Q: The surface this antibody Fv covers is a patch of strands and adjoining loops on RelE, the mRNA-degrading endonuclease of a RelBE toxin-antitoxin system from Nocardiopsaceae.

The target is: MTIRSVLWTPEAQAVAQKLPRNLRKQVRESLAALATGPIPPDNASPDMGVPDAYHVITSERTMIVGVYENEVRVWVIRVNT

The starting Fv is: VH: EVQLVQSGAEVKKPGASVKVSCKASGYTFTKYNIYWVRQAPGQGLEWIGEIYPKFGVANFNEKFKSRATLTVDTSTSTAYLELSSLRSEDTAVYYCARKGSVSYWGQGTLVTVSS VL: DIQMTQSPSSLSASVGDRVTITCKASQNVYRFLAWFQQKPGKAPKGLIYSATSLQSGVPSRFSGSGSGTDFTLTISSLQPEDFATYYCQQSLDYPYTFGQGTKVEIK

The two are predicted to dock like this:
């Protein structure tokens, strides 16, 4: 089983560190699924112009992630209000 | 071929609402976000918001958040922008777009707000 | 908001000239940057996506370079159909802001 490394932009990491506990758990579960899942990922929308970038959206937050052979990059996390 | 076809021009009075449609064809509608942009006469481009059709989740430029509504009808592959409490400064051409490695834009809908 | 500043705001050039337009972001947008061309009365047309990638069907005289905060659109040999307004747009974070535009006019 190949598990992708998760890498963070500084901006995304700062947001993630400040999330309420339930959202932090939700984010970790999403990233675990992306780290082991298919390319293209299930339950994600392709980004508007960056290849291999995807939007992972719930009613509570949006993530922009890159999913590559050996890594998942978290570009952005934002809380939906 | 991918196409985005928008509804026709609108003339509105201040305080009214407008609803612009954007009918998509030539691709799987639920796979890509639709975003909306406007351009006032002689001005640059202004991003309004985007919607993910699969779940109907929308995100907005804060400037428009209190007055704008983005919706979709997946059965007709159509996205909608509704803008309420119109003012003269809302006079603009409104565009829908599906952006990807190849961007696709609607033809634009002129909304004129005058008393 | 991420501010996108284009330079110059306008320029005059002759057919055959090399034209360079710059776009500066107020913070790192990585490769989340696109370039568009717009002619009067028409919708914008995509030229460059992901900062450097040429959109299919766009002539090879157009190129994009840069990453992070400093981006450049280059037209290697200006053609009559290239007289238009050019916009950059970042798509990293909301709102997905455009530059103010660069109008390229015939000299």
């Amino acid at each position: 089983m190949t598990i992708r490394s998760v890498l963070w932009t500084p901006e995304a990491q700062a947001v993630a560190q400040k999330l309420p506990r339930n959202l932090r758990k939700q984010v970790r579960e999403s990233l675990a699924a992306l780290a082991t899942g298919p390319i293209p990922p299930d339950n994600a929308s392709p980004d508007m112009g960056v290849p291999d970038a995807y939007h992972v959206i719930t009613s509570e937050r949006t993530m922009i992630v890159g999913v590559y052979e050996n890594e998942v990059r978290v570009w952005v996390i934002r809380v939906n209000t | 071929e991918v196409q985005l076809v928008q509804s026709g021009a609108e003339v509105k009075k201040p305080g009214a609402s407008v609803k612009v449609s954007c009918k998509a064809s030539g691709y799987t509608f639920t796979k890509y976000n639709i975003y909306w942009v406007r351009q006032a006469p002689g001005q640059g481009l202004e991003w309004i918001g985007e919607i993910y059709p699969k779940f109907g989740v929308a995100n907005f430029n804060e400037k428009f958040k209190s007055r704008a509504t983005l919706t979709v009808d997946t059965s007709t592959s159509t996205a909608y922008l509704e803008l309420s409490s119109l003012r003269s400064e809302d006079t603009a051409v409104y565009y829908c777009a599906r952006k990807g490695s190849v961007s696709y834009w609607g033809q634009g809908t002129l909304v004129t707000v005058s008393s | 908001d991420i501010q996108m500043t284009q330079s110059p705001s306008s320029l005059s050039a002759s057919v055959g000239d090399r034209v360079t337009i710059t776009c500066k972001a107020s913070q790192n947008v990585y490769r989340f940057l696109a370039w568009f061309q717009q002619k009067p009365g028409k919708a914008p047309k995509g030229l460059i996506y992901s900062a450097t990638s040429l959109q299919s069907g766009v002539p090879s005289r157009f190129s994009g370079s840069g990453s992070g905060t400093d981006f450049t659109l280059t037209i290697s040999s200006l053609q009559p159909e290239d007289f238009a307004t050019y916009y950059c747009q970042q798509s990293l974070d909301y709102p997905y802001t455009f530059g103010q535009g660069t109008k390229v006019e015939i000299k």

How should I read the comparisons?

A: Structures and outcomes alike are computed, so every change in binding is a prediction rather than a measurement. Each mutant is built on the running best and compared with it. Numbering is sequential along each chain, not by an antibody scheme.

Q: What does light-chain F32Y/Y94T do? F32 in CDR-L1 sits against target V50, A53, I64 and W75, while Y94 in CDR-L3 hydrogen-bonds to target R78.

A: Predicted affinity is much lower, and no reliable complex emerges. A hydroxyl may suit that hydrophobic patch poorly, or threonine may be too short to reach R78; the effects cannot be separated.

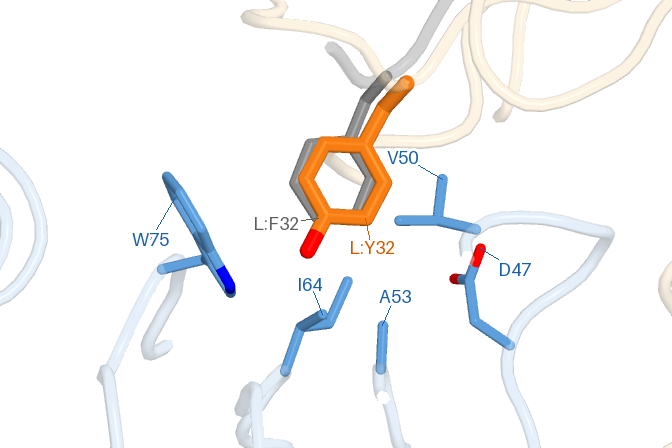
Light-chain F32Y beside target V50, A53, I64 and W75, with the old side chain gray, the new one orange and target residues blue. Here and below, any dashes link polar atoms that lie close in one sampled model; the text counts only contacts that most of the models share.

Q: And light-chain F32I/Y94W, at those same contacts?

A: This pair is predicted to impair binding severely. Its placement is uncertain, but branched isoleucine may fit poorly where a flat ring lies, and tryptophan may crowd target R78.

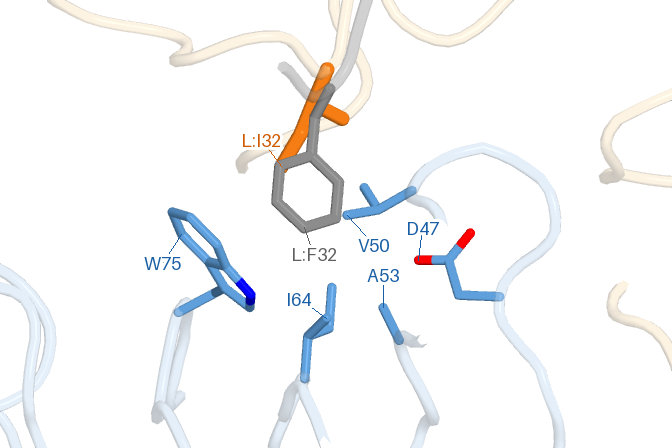
Light-chain F32I among target V50, A53, I64 and W75.

Q: Light-chain framework Y49 rests on target G49 and P51, and light-chain Y96 touches target M48 and hydrogen-bonds to R78. What about Y49Q/Y96L?

A: It is computed to be unfavorable. There is no dependable structure to inspect, though losing both aromatic faces plausibly loosens the hold on that target loop.

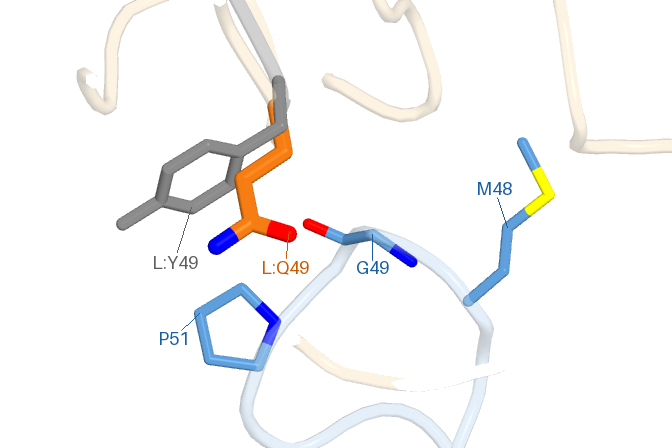
Light-chain Y49Q near target M48, G49 and P51.

Q: Light-chain R31 only grazes target V50 and Y68. How does R31P fare?

A: Predicted affinity is lower. Proline meets target V50 and W75, and heavy-chain K54 and F55 gain contacts along target D42 to A44. However, light-chain Y30 loses target T9, E11 and W75, which may outweigh the gains in this background.

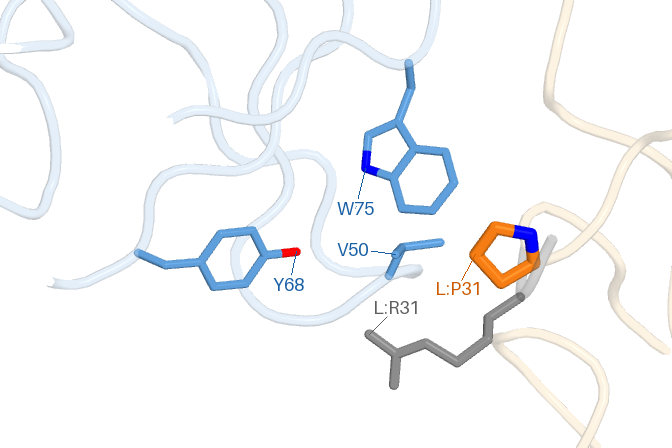
Light-chain R31P with target V50, Y68 and W75.

Q: Heavy-chain V102 in CDR-H3 has no steady contact with the target. What follows from V102L?

A: The substitution is expected to reduce affinity. The mutant cannot be placed confidently, so contacts offer no explanation.

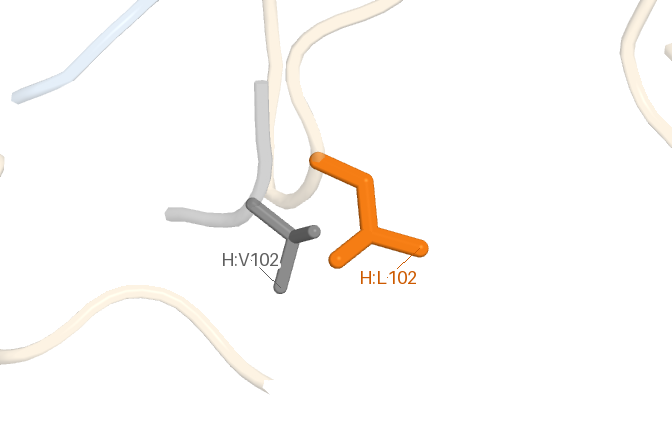
Heavy-chain V102L, with no target residue near enough to draw.

Q: What about light-chain Y30T? The tyrosine lies against target T9 and W75 and hydrogen-bonds to E11.

A: It is predicted to be harmful. The binding geometry is unresolved, but threonine probably lacks the reach to span those residues.

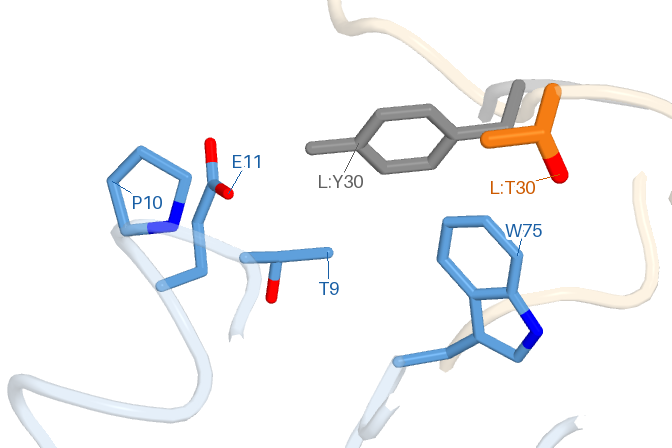
Light-chain Y30T beside target T9, P10, E11 and W75.

Q: Suppose heavy-chain K99I joins light-chain Y96Q. Both original residues touch target M48, and Y96 also bonds to target R78.

A: Predicted affinity is about the same. I99 only brushes M48 and Q96 makes no lasting contact, but heavy-chain R98 now reaches M48, perhaps compensating. Neither substitution is kept.

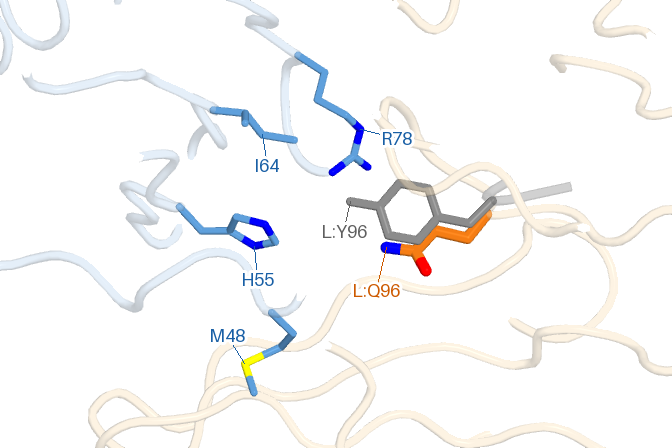
Light-chain Y96Q with target M48, H55, I64 and R78.

Q: And light-chain Y94D, replacing the ring that leans on and hydrogen-bonds to target R78?

A: It is predicted to be harmless, without being a gain. Aspartate forms a salt bridge with R78, apparently an even trade for the tyrosine's contacts. The starting Fv remains the running best.

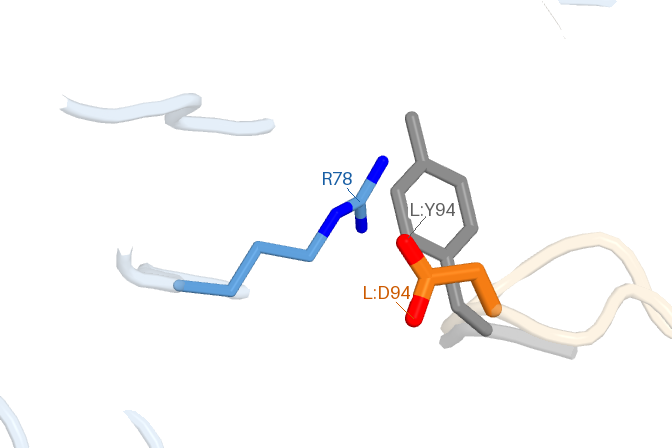
Light-chain Y94D next to target R78.

Q: What happens with heavy-chain F55L/K99A? F55 in CDR-H2 has no persistent target contact, and K99 in CDR-H3 touches target M48.

A: Predicted affinity is much higher, and this becomes the running best. L55 skims target I57, and A99 still contacts M48. New hydrogen bonds join heavy-chain K54 to target N43, and heavy-chain K65 and G100 to the backbones of target T81 and D47, respectively. Removing a long, charged side chain beside methionine may let the loops settle closer, though neither substitution can be credited alone.

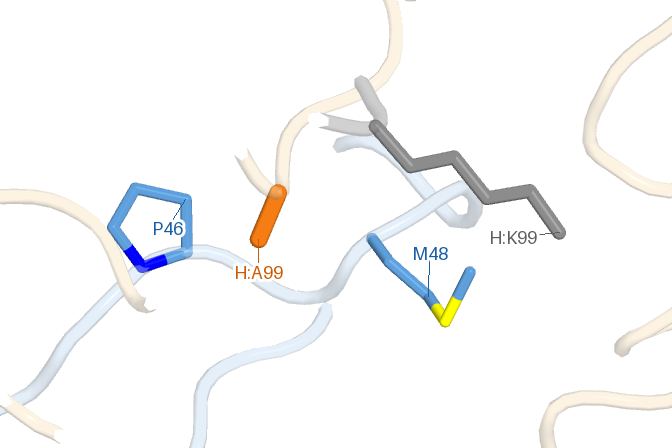
Heavy-chain K99A beside target P46 and M48.

Q: On that background, what does light-chain F32Y/Y96L do? F32 contacts target D47, V50, A53, I64 and W75, and Y96 contacts target M48.

A: The pair is predicted to impair binding. Y32 keeps those neighbors and adds a hydrogen bond to W75, while L96 scarcely reaches M48. The added bond may not repay burying a hydroxyl or uncovering the methionine.

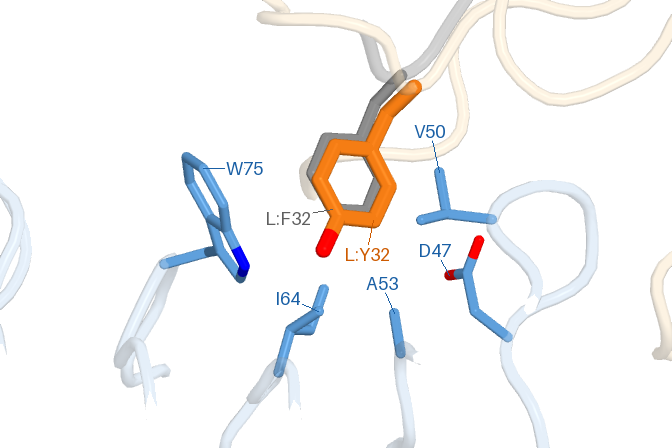
Light-chain F32Y among target D47, V50, A53, I64 and W75.

Q: Light-chain Y30 still meets target T9, E11 and W75, and light-chain R31 now touches target V50 and forms a salt bridge with D52. What about Y30A/R31P?

A: That is computed to be unfavorable. Proline lies against V50 and W75, but alanine keeps only a glancing contact with W75. Giving up the ring and the salt bridge together is a likely cost.

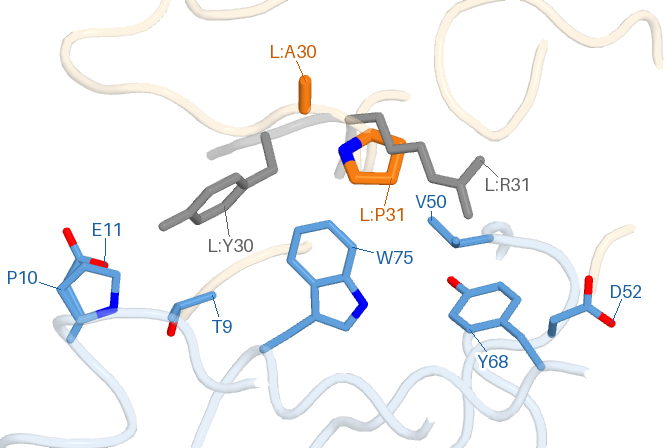
Light-chain Y30A/R31P with target T9, E11, V50, D52 and W75.

Q: How does light-chain S50G/S91Q compare? S50 in CDR-L2 touches target V50, and S91 in CDR-L3 touches target M48.

A: Predicted affinity is lower. Q91 retains M48, but glycine hardly meets target G49 and V50, and heavy-chain K65 loses its bond to the target T81 backbone. Thinner packing or a more flexible CDR-L2 could be responsible.

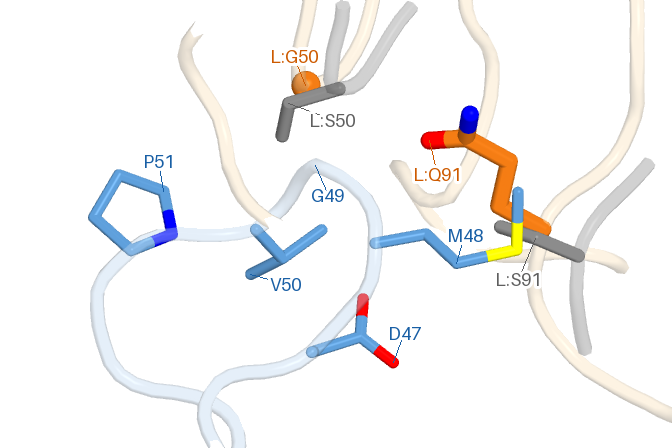
Light-chain S50G/S91Q along target D47 to P51.

Q: Heavy-chain V102 still lacks a steady target contact. What does V102L do alongside F55L/K99A?

A: Here it is expected to enhance affinity, and it joins the running best. Leucine reaches target M48, as does heavy-chain W105, and heavy-chain Y35 hydrogen-bonds to the M48 backbone, although heavy-chain K65 loses its packing against target T81. Since the same substitution is predicted to be harmful in the starting Fv, background matters. Perhaps the smaller heavy-chain A99 leaves room for leucine.

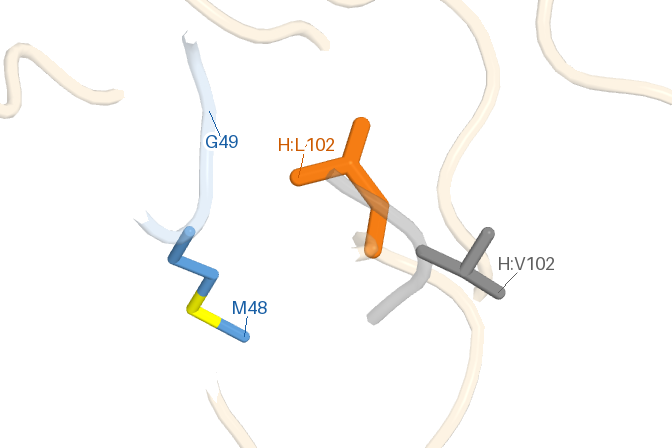
Heavy-chain V102L near target M48 and G49.

Q: Light-chain Y94 now simply rests against target R78. What does Y94F change?

A: Predicted affinity is essentially unchanged, so it is not carried forward. Phenylalanine touches target H55, T62 and R78, and its backbone hydrogen-bonds to R78. Heavy-chain hydrogen bonds appear while light-chain ones to target D47 and G49 disappear. The hydroxyl seems dispensable.

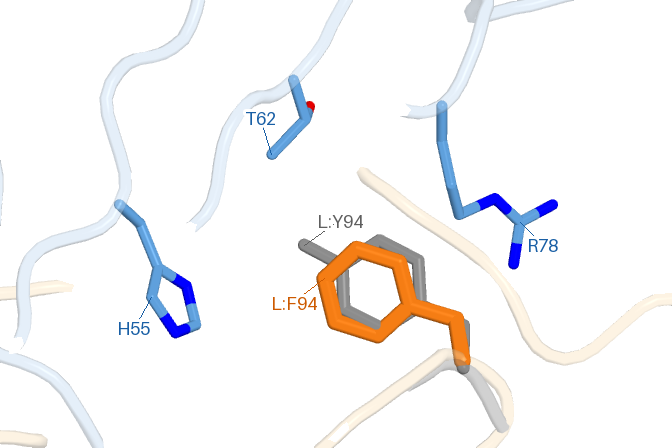
Light-chain Y94F with target H55, T62 and R78.

Q: And light-chain S50Y/S91I? In the running best, S50 shares a backbone hydrogen bond with target G49, and S91 bonds to target D47.

A: The pair is computed to be neutral and is not kept. Y50 lies on target V50 and P51, and I91 on target M48, G49 and V50, while heavy-chain hydrogen bonds rearrange. Added hydrophobic contact appears to balance the polar bonds surrendered.

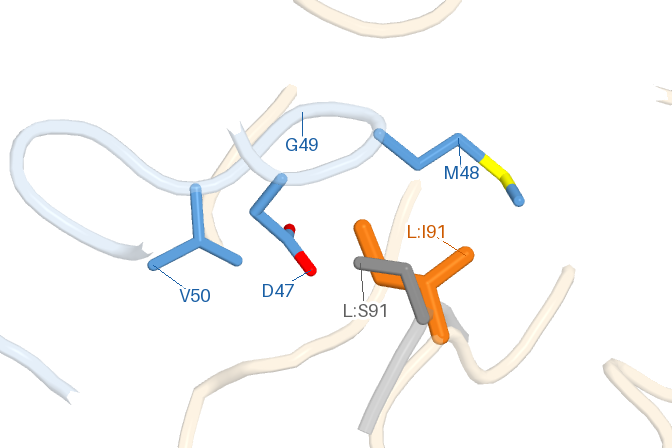
Light-chain S91I beside target D47, M48, G49 and V50.

Q: What about heavy-chain Y52G with light-chain F32S? Y52 in CDR-H2 contacts target N43, S45 and I57 and bonds to the N43 and A44 backbones. F32 occupies the patch around target I64 and W75.

A: This is expected to reduce affinity sharply. No trustworthy arrangement is found, plausibly because glycine and serine leave gaps where each chain has a well-packed ring.

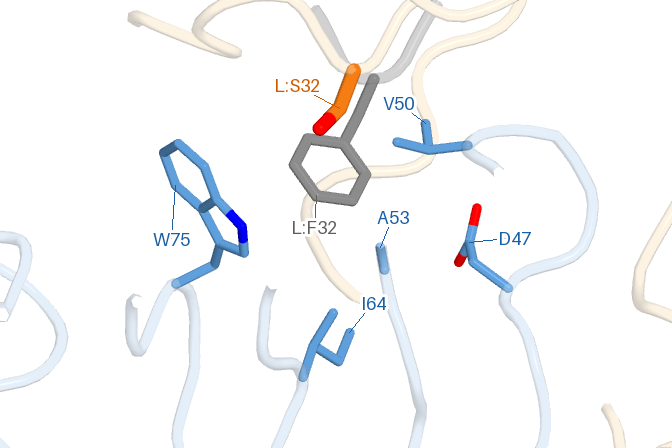
Light-chain F32S among target V50, A53, I64 and W75.

Q: Heavy-chain Y52W/S101Y changes that same tyrosine and a CDR-H3 serine that just brushes target M48. How does it fare?

A: It is predicted to be harmful. W52 covers target N43, A44, S45 and I57, and Y101 reaches target P51. But the bonds from Y52 to the target backbone vanish, as does the one from heavy-chain E50 to target H55. Extra bulk may be a poor replacement for a well-placed hydroxyl.

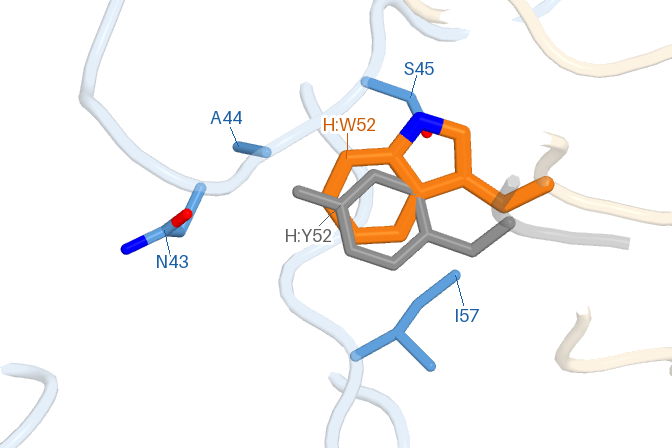
Heavy-chain Y52W with target N43, A44, S45 and I57.

Q: What of heavy-chain E50D with light-chain R31P? E50 in CDR-H2 hydrogen-bonds to target H55, while R31 pairs with target D52 and bonds to Y68.

A: Together they are predicted to improve binding, making a new running best. The shorter D50 has no steady target contact, and P31 sits on target W75. Heavy-chain L55 settles against target I57, and heavy-chain G100 and S101 form backbone bonds with target M48. Meanwhile heavy-chain Y35 loses its bond to M48, W105 its contact there, and N59 its bond to target T62. Both earlier mutants containing R31P have lower predicted affinity, so proline may depend on E50D or the changed background.

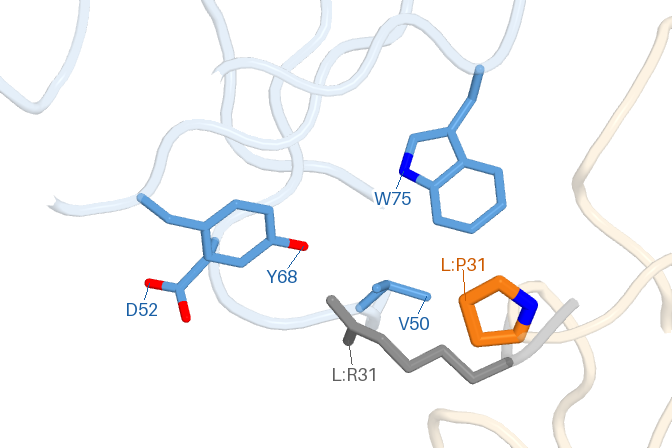
Light-chain R31P near target V50, D52, Y68 and W75.

Q: Which design is best overall?

A: It carries heavy-chain E50D/F55L/K99A/V102L and light-chain R31P. Its predicted affinity is much higher than that of the starting Fv, and its interface is modelled with confidence.

Its sequence is: VH: EVQLVQSGAEVKKPGASVKVSCKASGYTFTKYNIYWVRQAPGQGLEWIGDIYPKLGVANFNEKFKSRATLTVDTSTSTAYLELSSLRSEDTAVYYCARAGSLSYWGQGTLVTVSS VL: DIQMTQSPSSLSASVGDRVTITCKASQNVYPFLAWFQQKPGKAPKGLIYSATSLQSGVPSRFSGSGSGTDFTLTISSLQPEDFATYYCQQSLDYPYTFGQGTKVEIK

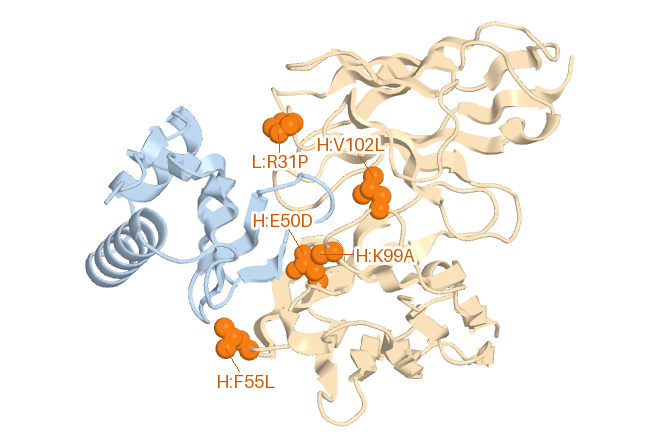
The whole final complex, with the target pale blue, the binder pale orange and side chains that differ from the start as orange spheres.

Q: So what does this target want from a binder?

A: The predictions favor an uncharged enclosure for target M48, built from heavy-chain Y35 and L102 and light-chain Q89 and Y96. A small residue at heavy-chain 99 accompanies it, while the backbone of heavy-chain G100 and S101 hydrogen-bonds to that target loop.

They also favor rings on either side: light-chain F32 on target V50, A53, I64 and W75, light-chain Y49 on target G49 and P51, and heavy-chain Y52, with its hydroxyl, along target N43 to S45. Aliphatic heavy-chain L55 and V57 cover target I57. Acidic light-chain D93 pairs with target R78, where light-chain position 94 accepts tyrosine, phenylalanine or aspartate.

They disfavor replacing light-chain F32 or heavy-chain Y52, although that evidence comes from paired substitutions. Shortening light-chain Y30 is also computed to be unfavorable where it engages the target, though it is not among the final contacts. More contacts do not always raise predicted affinity, and a substitution that lowers it in one background can raise it in another.